Side-chain swaps in a minibinder against a thioredoxin domain-containing protein

The site on this thioredoxin domain-containing protein posed a mixed chemical problem. Formed largely by loops, it set a tryptophan and several prolines among acidic and polar side chains. A binder had to cover the nonpolar surfaces without burying their polar neighbours unpaired.

Target sequence: MHSKTLLFTLLLLTTSSLSGCVGEEEEEILAFPVFSAVADDGETYDNQRMSGNAFIVVFSAEWCNNPCHTTMHAIWNTQPELPVLVMSTDPAENAGSLTLSDWHDSANAHDDEDGDSGIELTTYAFMKGVETAAALDITRPGSLAFVNGDGDITYLHEGRLDDTATIQEKWDEASGTA

Starting binder, 73 residues: MEEVLERAKEIYEKNADEFDEKKLSKFAAHLIYRLRLIKGEIEDEEEAEEVNLELIRSDEYMEESYKEFKDYQ

Co-folded model of the target and the binder:
Amino acid sequence: MHSKTLLFTLLLLTTSSLSGCVGEEEEEILAFPVFSAVADDGETYDNQRMSGNAFIVVFSAEWCNNPCHTTMHAIWNTQPELPVLVMSTDPAENAGSLTLSDWHDSANAHDDEDGDSGIELTTYAFMKGVETAAALDITRPGSLAFVNGDGDITYLHEGRLDDTATIQEKWDEASGTA
Amino acid sequence: MEEVLERAKEIYEKNADEFDEKKLSKFAAHLIYRLRLIKGEIEDEEEAEEVNLELIRSDEYMEESYKEFKDYQ
Repeated sequence: MHSKTLLFTLLLLTTSSLSGCVGEEEEEILAFPVFSAVADDGETYDNQRMSGNAFIVVFSAEWCNNPCHTTMHAIWNTQPELPVLVMSTDPAENAGSLTLSDWHDSANAHDDEDGDSGIELTTYAFMKGVETAAALDITRPGSLAFVNGDGDITYLHEGRLDDTATIQEKWDEASGTA
Repeated sequence: MEEVLERAKEIYEKNADEFDEKKLSKFAAHLIYRLRLIKGEIEDEEEAEEVNLELIRSDEYMEESYKEFKDYQ
């Protein structure tokens, strides 16, 4: 409950497995925000629907290809068919945005620089998520969250994440298979 | 808003190797996103709109915006 400033100060100490800093492991359980959104598949996704299951949220935007699509593909390449919610940080009222369906197609078609013709991200649901992102202080695309079956964020990452070993580790932690 | 989209189209057509309607839409959306962030930093709505109009009329700002957009592609 106490100073979050102390947590950041301790993080600057480089002597390693500092997760043993006093009282750190219970320090802060971050619940995934309350949300409800209709995705490109026509289905409604909300906290109740996801309850009991781990999932990943990728905070992206309809205009974000490389860092965002690369992360989506890296998740698929680590373990296909994971439950991923792709949330746009771009408000629905902004002109110029792609439809959710066109955005999903764009993500599928992304070239990972290995010459493939894309990946069909069949279990990923694309939706708007401006308020959800804002609740996590995310104002730009390129972040992701791993959420466990209790609805708690077990890992929040800023920026591109294409390290499959890290993705697998964080998924194992969120899903309880770690 | 109409002027934002017109300027986005002008800059896109000047810089893109070929016309792609979906990429133009992405550039316009990214530009609107950048302008929205600037509006959020300015409390007076009239001042914020004036600043944004100045920015979209600046070739330097618009070319920079396209360059940053390309970094997301």

All structures and outcomes here were computed, and none was measured in a lab.

In the starting model, the binder's helix 2 laid K26, A29, H30 and Y33 against target W63. On either side, binder K22 and R36 formed salt bridges with target D102 and D90, respectively. Binder Y72, in helix 4, rested on target W63, C64 and P67, and the terminal Q73 hydrogen-bonded to target N65 and the W63 backbone. This was the first reference, meaning the best design so far, on which new swaps were made and against which they were judged.

Design 1. K26N and Q73Y left the ranking about the same. The shorter N26 kept target W63 but lost target E62, L98, N65 and S106, while Y73 traded the hydrogen bond to target W63 for a backbone one to target N66. Binder K22 lost its salt bridge, and binder E68 gained one with target R140. Gains and losses may have cancelled, and the reference stayed.

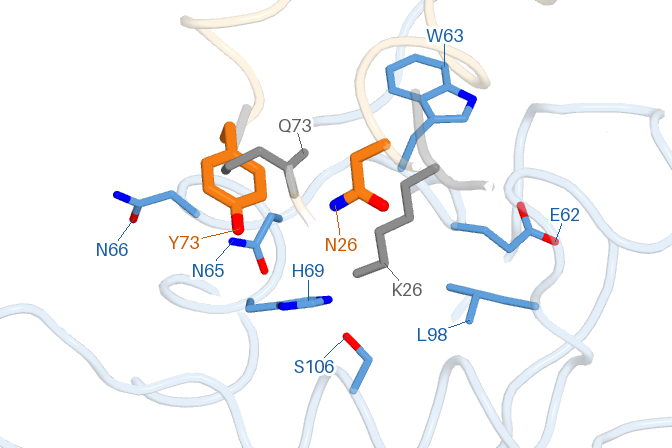
K26N and Q73Y near target W63, N65 and N66, with old side chains gray, new ones orange and target residues blue. In every panel, a dashed line is a polar contact in that particular model; the discussion ignores those that don't recur across predictions.

Design 2. With K26R, A29V, Y33F and Q73S, the binder ranked far lower. All four original residues had touched target W63. The variant could not be placed reliably on the target, so its contacts were unknown and no single swap could be blamed.

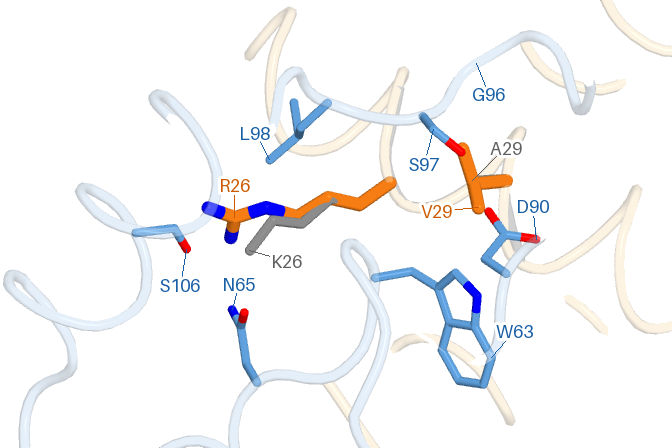
K26R and A29V, overlaid on the reference pose, near target W63, N65 and L98.

Design 3. R36T with Y72R was expected to reduce affinity. Threonine could not reproduce the salt bridge to target D90, and arginine put a charge where a ring had covered target W63, C64 and P67. Either might have mattered, but the binding geometry was uncertain.

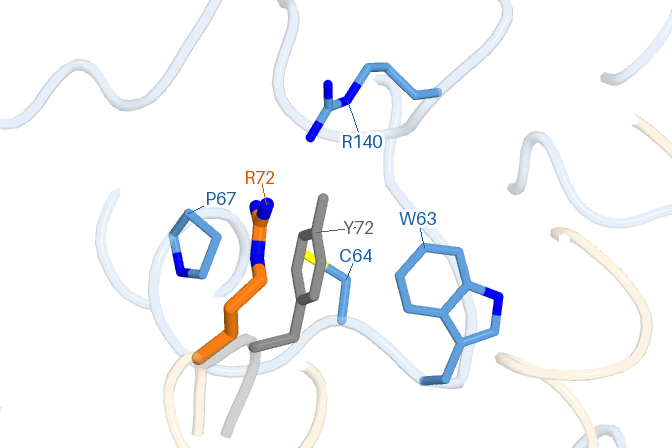
Y72R, overlaid on the reference pose, near target W63, C64, P67 and R140.

Design 4. The pair K26L and A29Q ranked higher and became the reference. In helix 2, L26 retained lysine's contacts with target E62, W63 and L98 without its hydrogen bonds, suggesting that a hydrocarbon surface sufficed there. Where A29 had rested on target W63, Q29 brushed that residue and target E62, D90 and A92 through N94. The two contributions could not be separated.

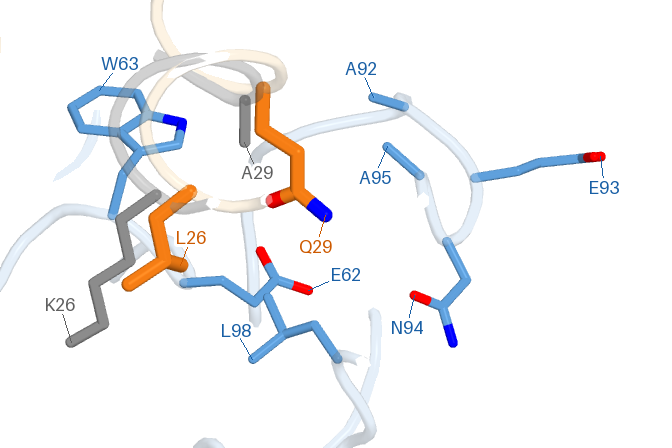
K26L and A29Q among target E62, W63, N94 and L98.

Design 5. Y33F plus Y72G was expected to reduce affinity sharply. In the reference, binder Y33 lay against target W63 and R140. Phenylalanine removed only a hydroxyl, whereas glycine removed the whole ring beside target P67 and could have loosened helix 4. Glycine seemed the likelier cause, though no dependable complex emerged.

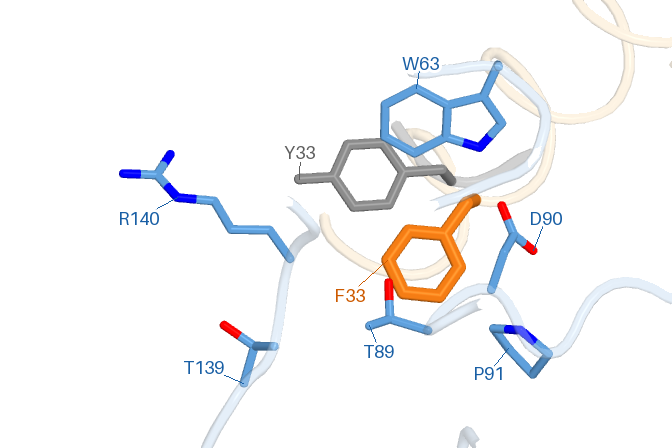
Y33F, overlaid on the reference pose, near target W63, D90 and R140.

Design 6. Combining K22F, S25E, Q29S and E41Q gave a much lower rank. These helix 2 swaps removed the salt bridge to target D102, added an acid near target G96 and S97, and shortened binder residue 29. Binder E41 had made no consistent contact. Extra negative charge may have suited this acidic site poorly, but the variant's placement was unresolved.

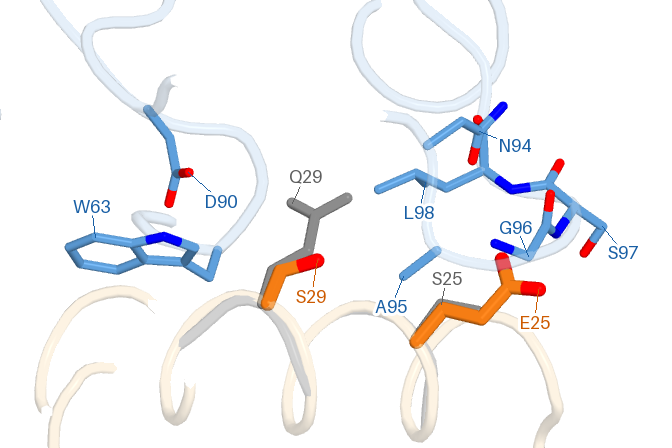
Q29S and S25E, overlaid on the reference pose, near target N94, G96 and S97.

Design 7. Q29L and F69M ranked far below the reference. Binder F69, in helix 4, had only grazed target W63, and binder Q29 had faced mostly polar groups. Leucine could not hydrogen-bond to those, a plausible cost, although the swap was not isolated and no trustworthy pose was found.

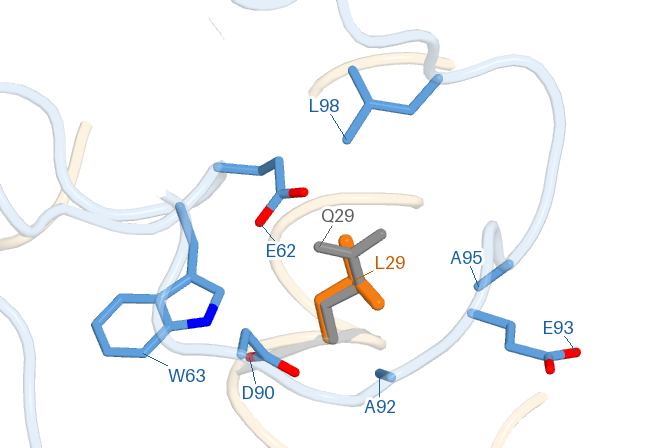
Q29L, overlaid on the reference pose, near target E62, W63 and D90.

Design 8. K22Q, S25T, Y33P and Q73R together were expected to reduce affinity greatly. Proline took a ring away from target W63 and probably disrupted helix 2, since it lacks a backbone hydrogen-bond donor. The binder's partners for target D102 and N65 changed too, and the model settled on no clear arrangement.

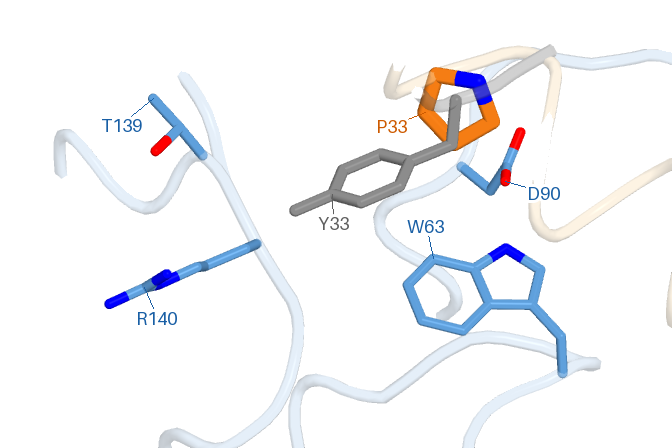
Y33P, overlaid on the reference pose, near target W63, T139 and R140.

Design 9. The binder carrying H30T and Y33F ranked much lower. Both original rings had leaned on target W63 from neighbouring turns of helix 2. Short, branched threonine may have failed to replace histidine's flat surface, but the new contacts could not be established.

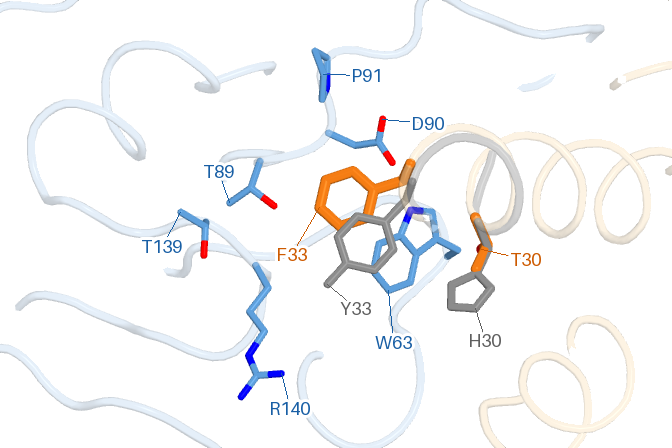
Y33F and H30T, overlaid on the reference pose, near target W63, P91 and T139.

Design 10. Q73L alone was expected to reduce affinity substantially. The terminal glutamine had hydrogen-bonded to target N65 and the W63 backbone, and the leucine variant had no reliable pose. A polar group was probably useful here, though not necessarily an amide, since tyrosine had been tolerated alongside K26N.

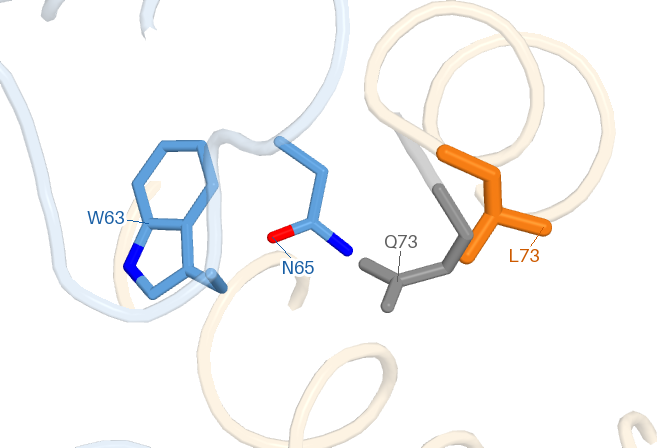
Q73L beside target W63 and N65.

Design 11. A far lower rank followed K22R, H30N, Y33N and F69W. The asparagines replaced two rings that had covered target W63, while tryptophan added bulk where contact had been marginal. Lost coverage was a reasonable explanation, but there was no credible complex to check it against.

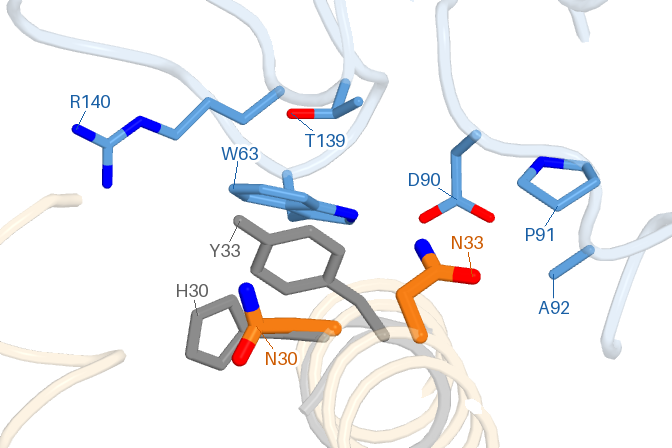
Y33N and H30N, overlaid on the reference pose, near target W63, D90 and R140.

Design 12. E21W with R36V ranked far lower, leaving design 4 as the reference. Binder E21 had only skimmed target S97, whereas binder R36 had reached target D90 and P91. Valine, like threonine earlier, may have been too short or too poorly suited to a helix. The pose was uncertain, and E21W could also have contributed.

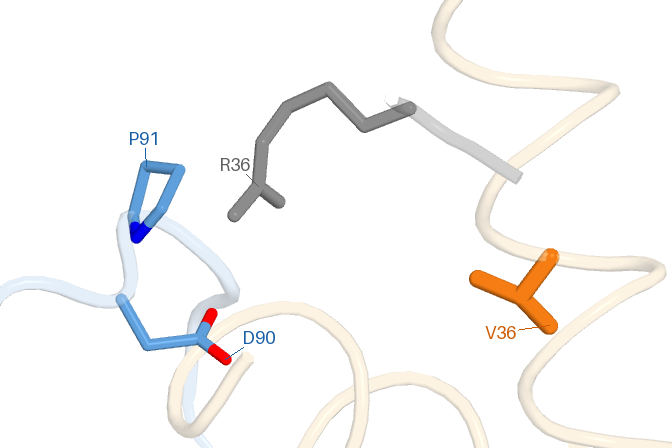
R36V, overlaid on the reference pose, beside target D90 and P91.

Design 13. The single swap R36K was expected to enhance affinity and was carried forward. Lysine gave up the salt bridge to target D90 and only lightly touched target P91. Binder K22 also lost its bridge to target D102, so neither bridge appeared essential. Meanwhile, binder Y33 gained contact with target D90 and a hydrogen bond to the target T139 backbone. Removing arginine's broad tip may have let that ring settle more closely.

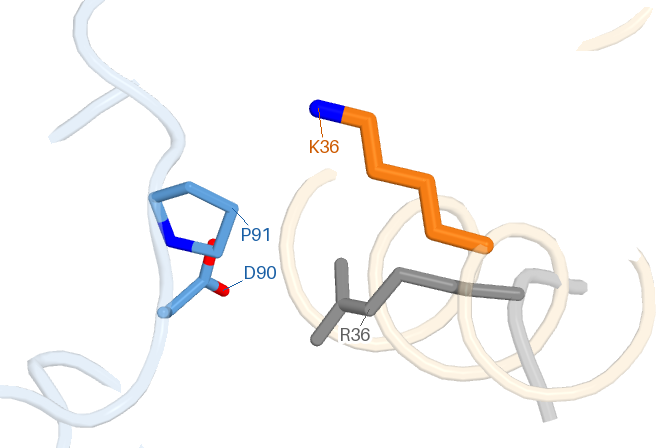
R36K beside target D90 and P91.

Design 14. K22L, L26Y, Y33F and K36Y ranked higher as a set, and all entered the reference. L22 just reached target S97, and Y26 kept target E62 and W63 but lost L98. F33 gave up tyrosine's hydrogen bond and its contacts with target D90 and P91, nestling against target W63, T89, T139 and P141. Y36 covered target P91 and V130. Elsewhere, binder M1 met target E93, binder S25 hydrogen-bonded to target S97, and binder Q29 shifted from target D90 toward E62. Broader aromatic contact may have helped, though no swap earned individual credit. Y33F's presence here suggested that its earlier poor results depended on the surrounding sequence.

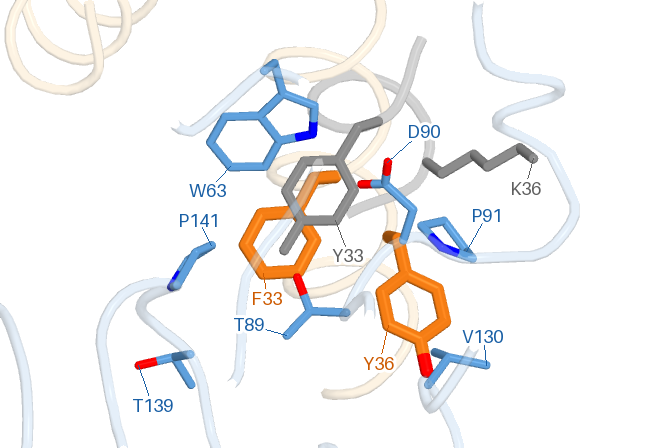
Y33F and K36Y among target W63, T89, P91, V130, T139 and P141.

Design 15. Q29D together with I32F was expected to reduce affinity, and neither was kept. Binder Q29 had hydrogen-bonded to target E62, S97 and N94. Aspartate still touched target W63, but lost those bonds and sat close to target D90, where the like charges probably repelled. Binder I32 had fitted against target E93 and N94, while F32 only grazed the latter. Both swaps plausibly contributed.

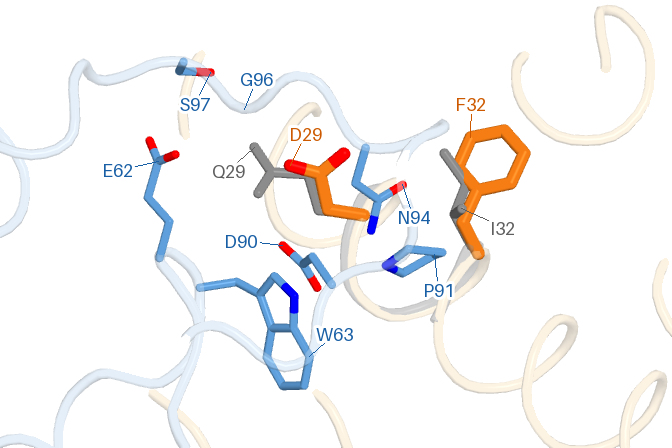
Q29D and I32F near target E62, D90, N94 and S97.

Design 14 was the best overall, ranking far higher than the start with a confidently predicted interface. Its net swaps were K22L, K26Y, A29Q, Y33F and R36Y.

Final binder: MEEVLERAKEIYEKNADEFDELKLSYFAQHLIFRLYLIKGEIEDEEEAEEVNLELIRSDEYMEESYKEFKDYQ

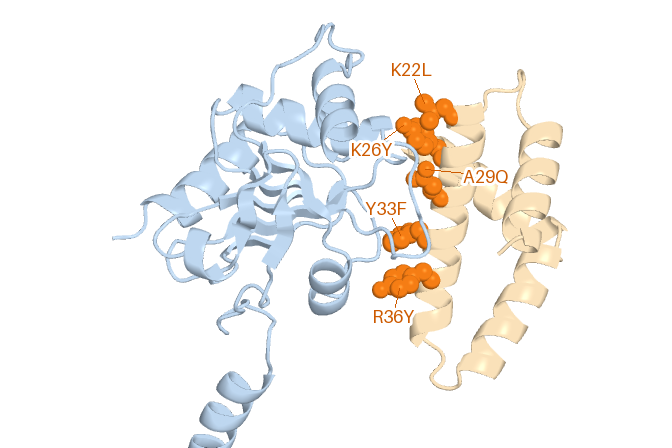
The final complex, with the target pale blue, the binder pale orange and side chains that differ from the start as orange spheres.

The predictions favored a binder that surrounded target W63 with rings: Y26, H30 and F33 from helix 2, and Y72 from helix 4, which also made backbone hydrogen bonds with target N65 and N66. Leucine also served at binder position 26, and tyrosine at 33. Facing the polar loops, they favored neutral hydrogen-bonding residues at binder positions 25 and 29, with isoleucine at 32 and a polar side chain such as glutamine at 73. Position 36 did well with lysine or tyrosine reaching toward target P91 and needed no salt bridge. The clearest thing to avoid was leucine at 73. Combined swaps also argued, less directly, against acid or leucine at 29, short branched residues at 36, proline in helix 2, and losing the rings at 30, 33 or 72.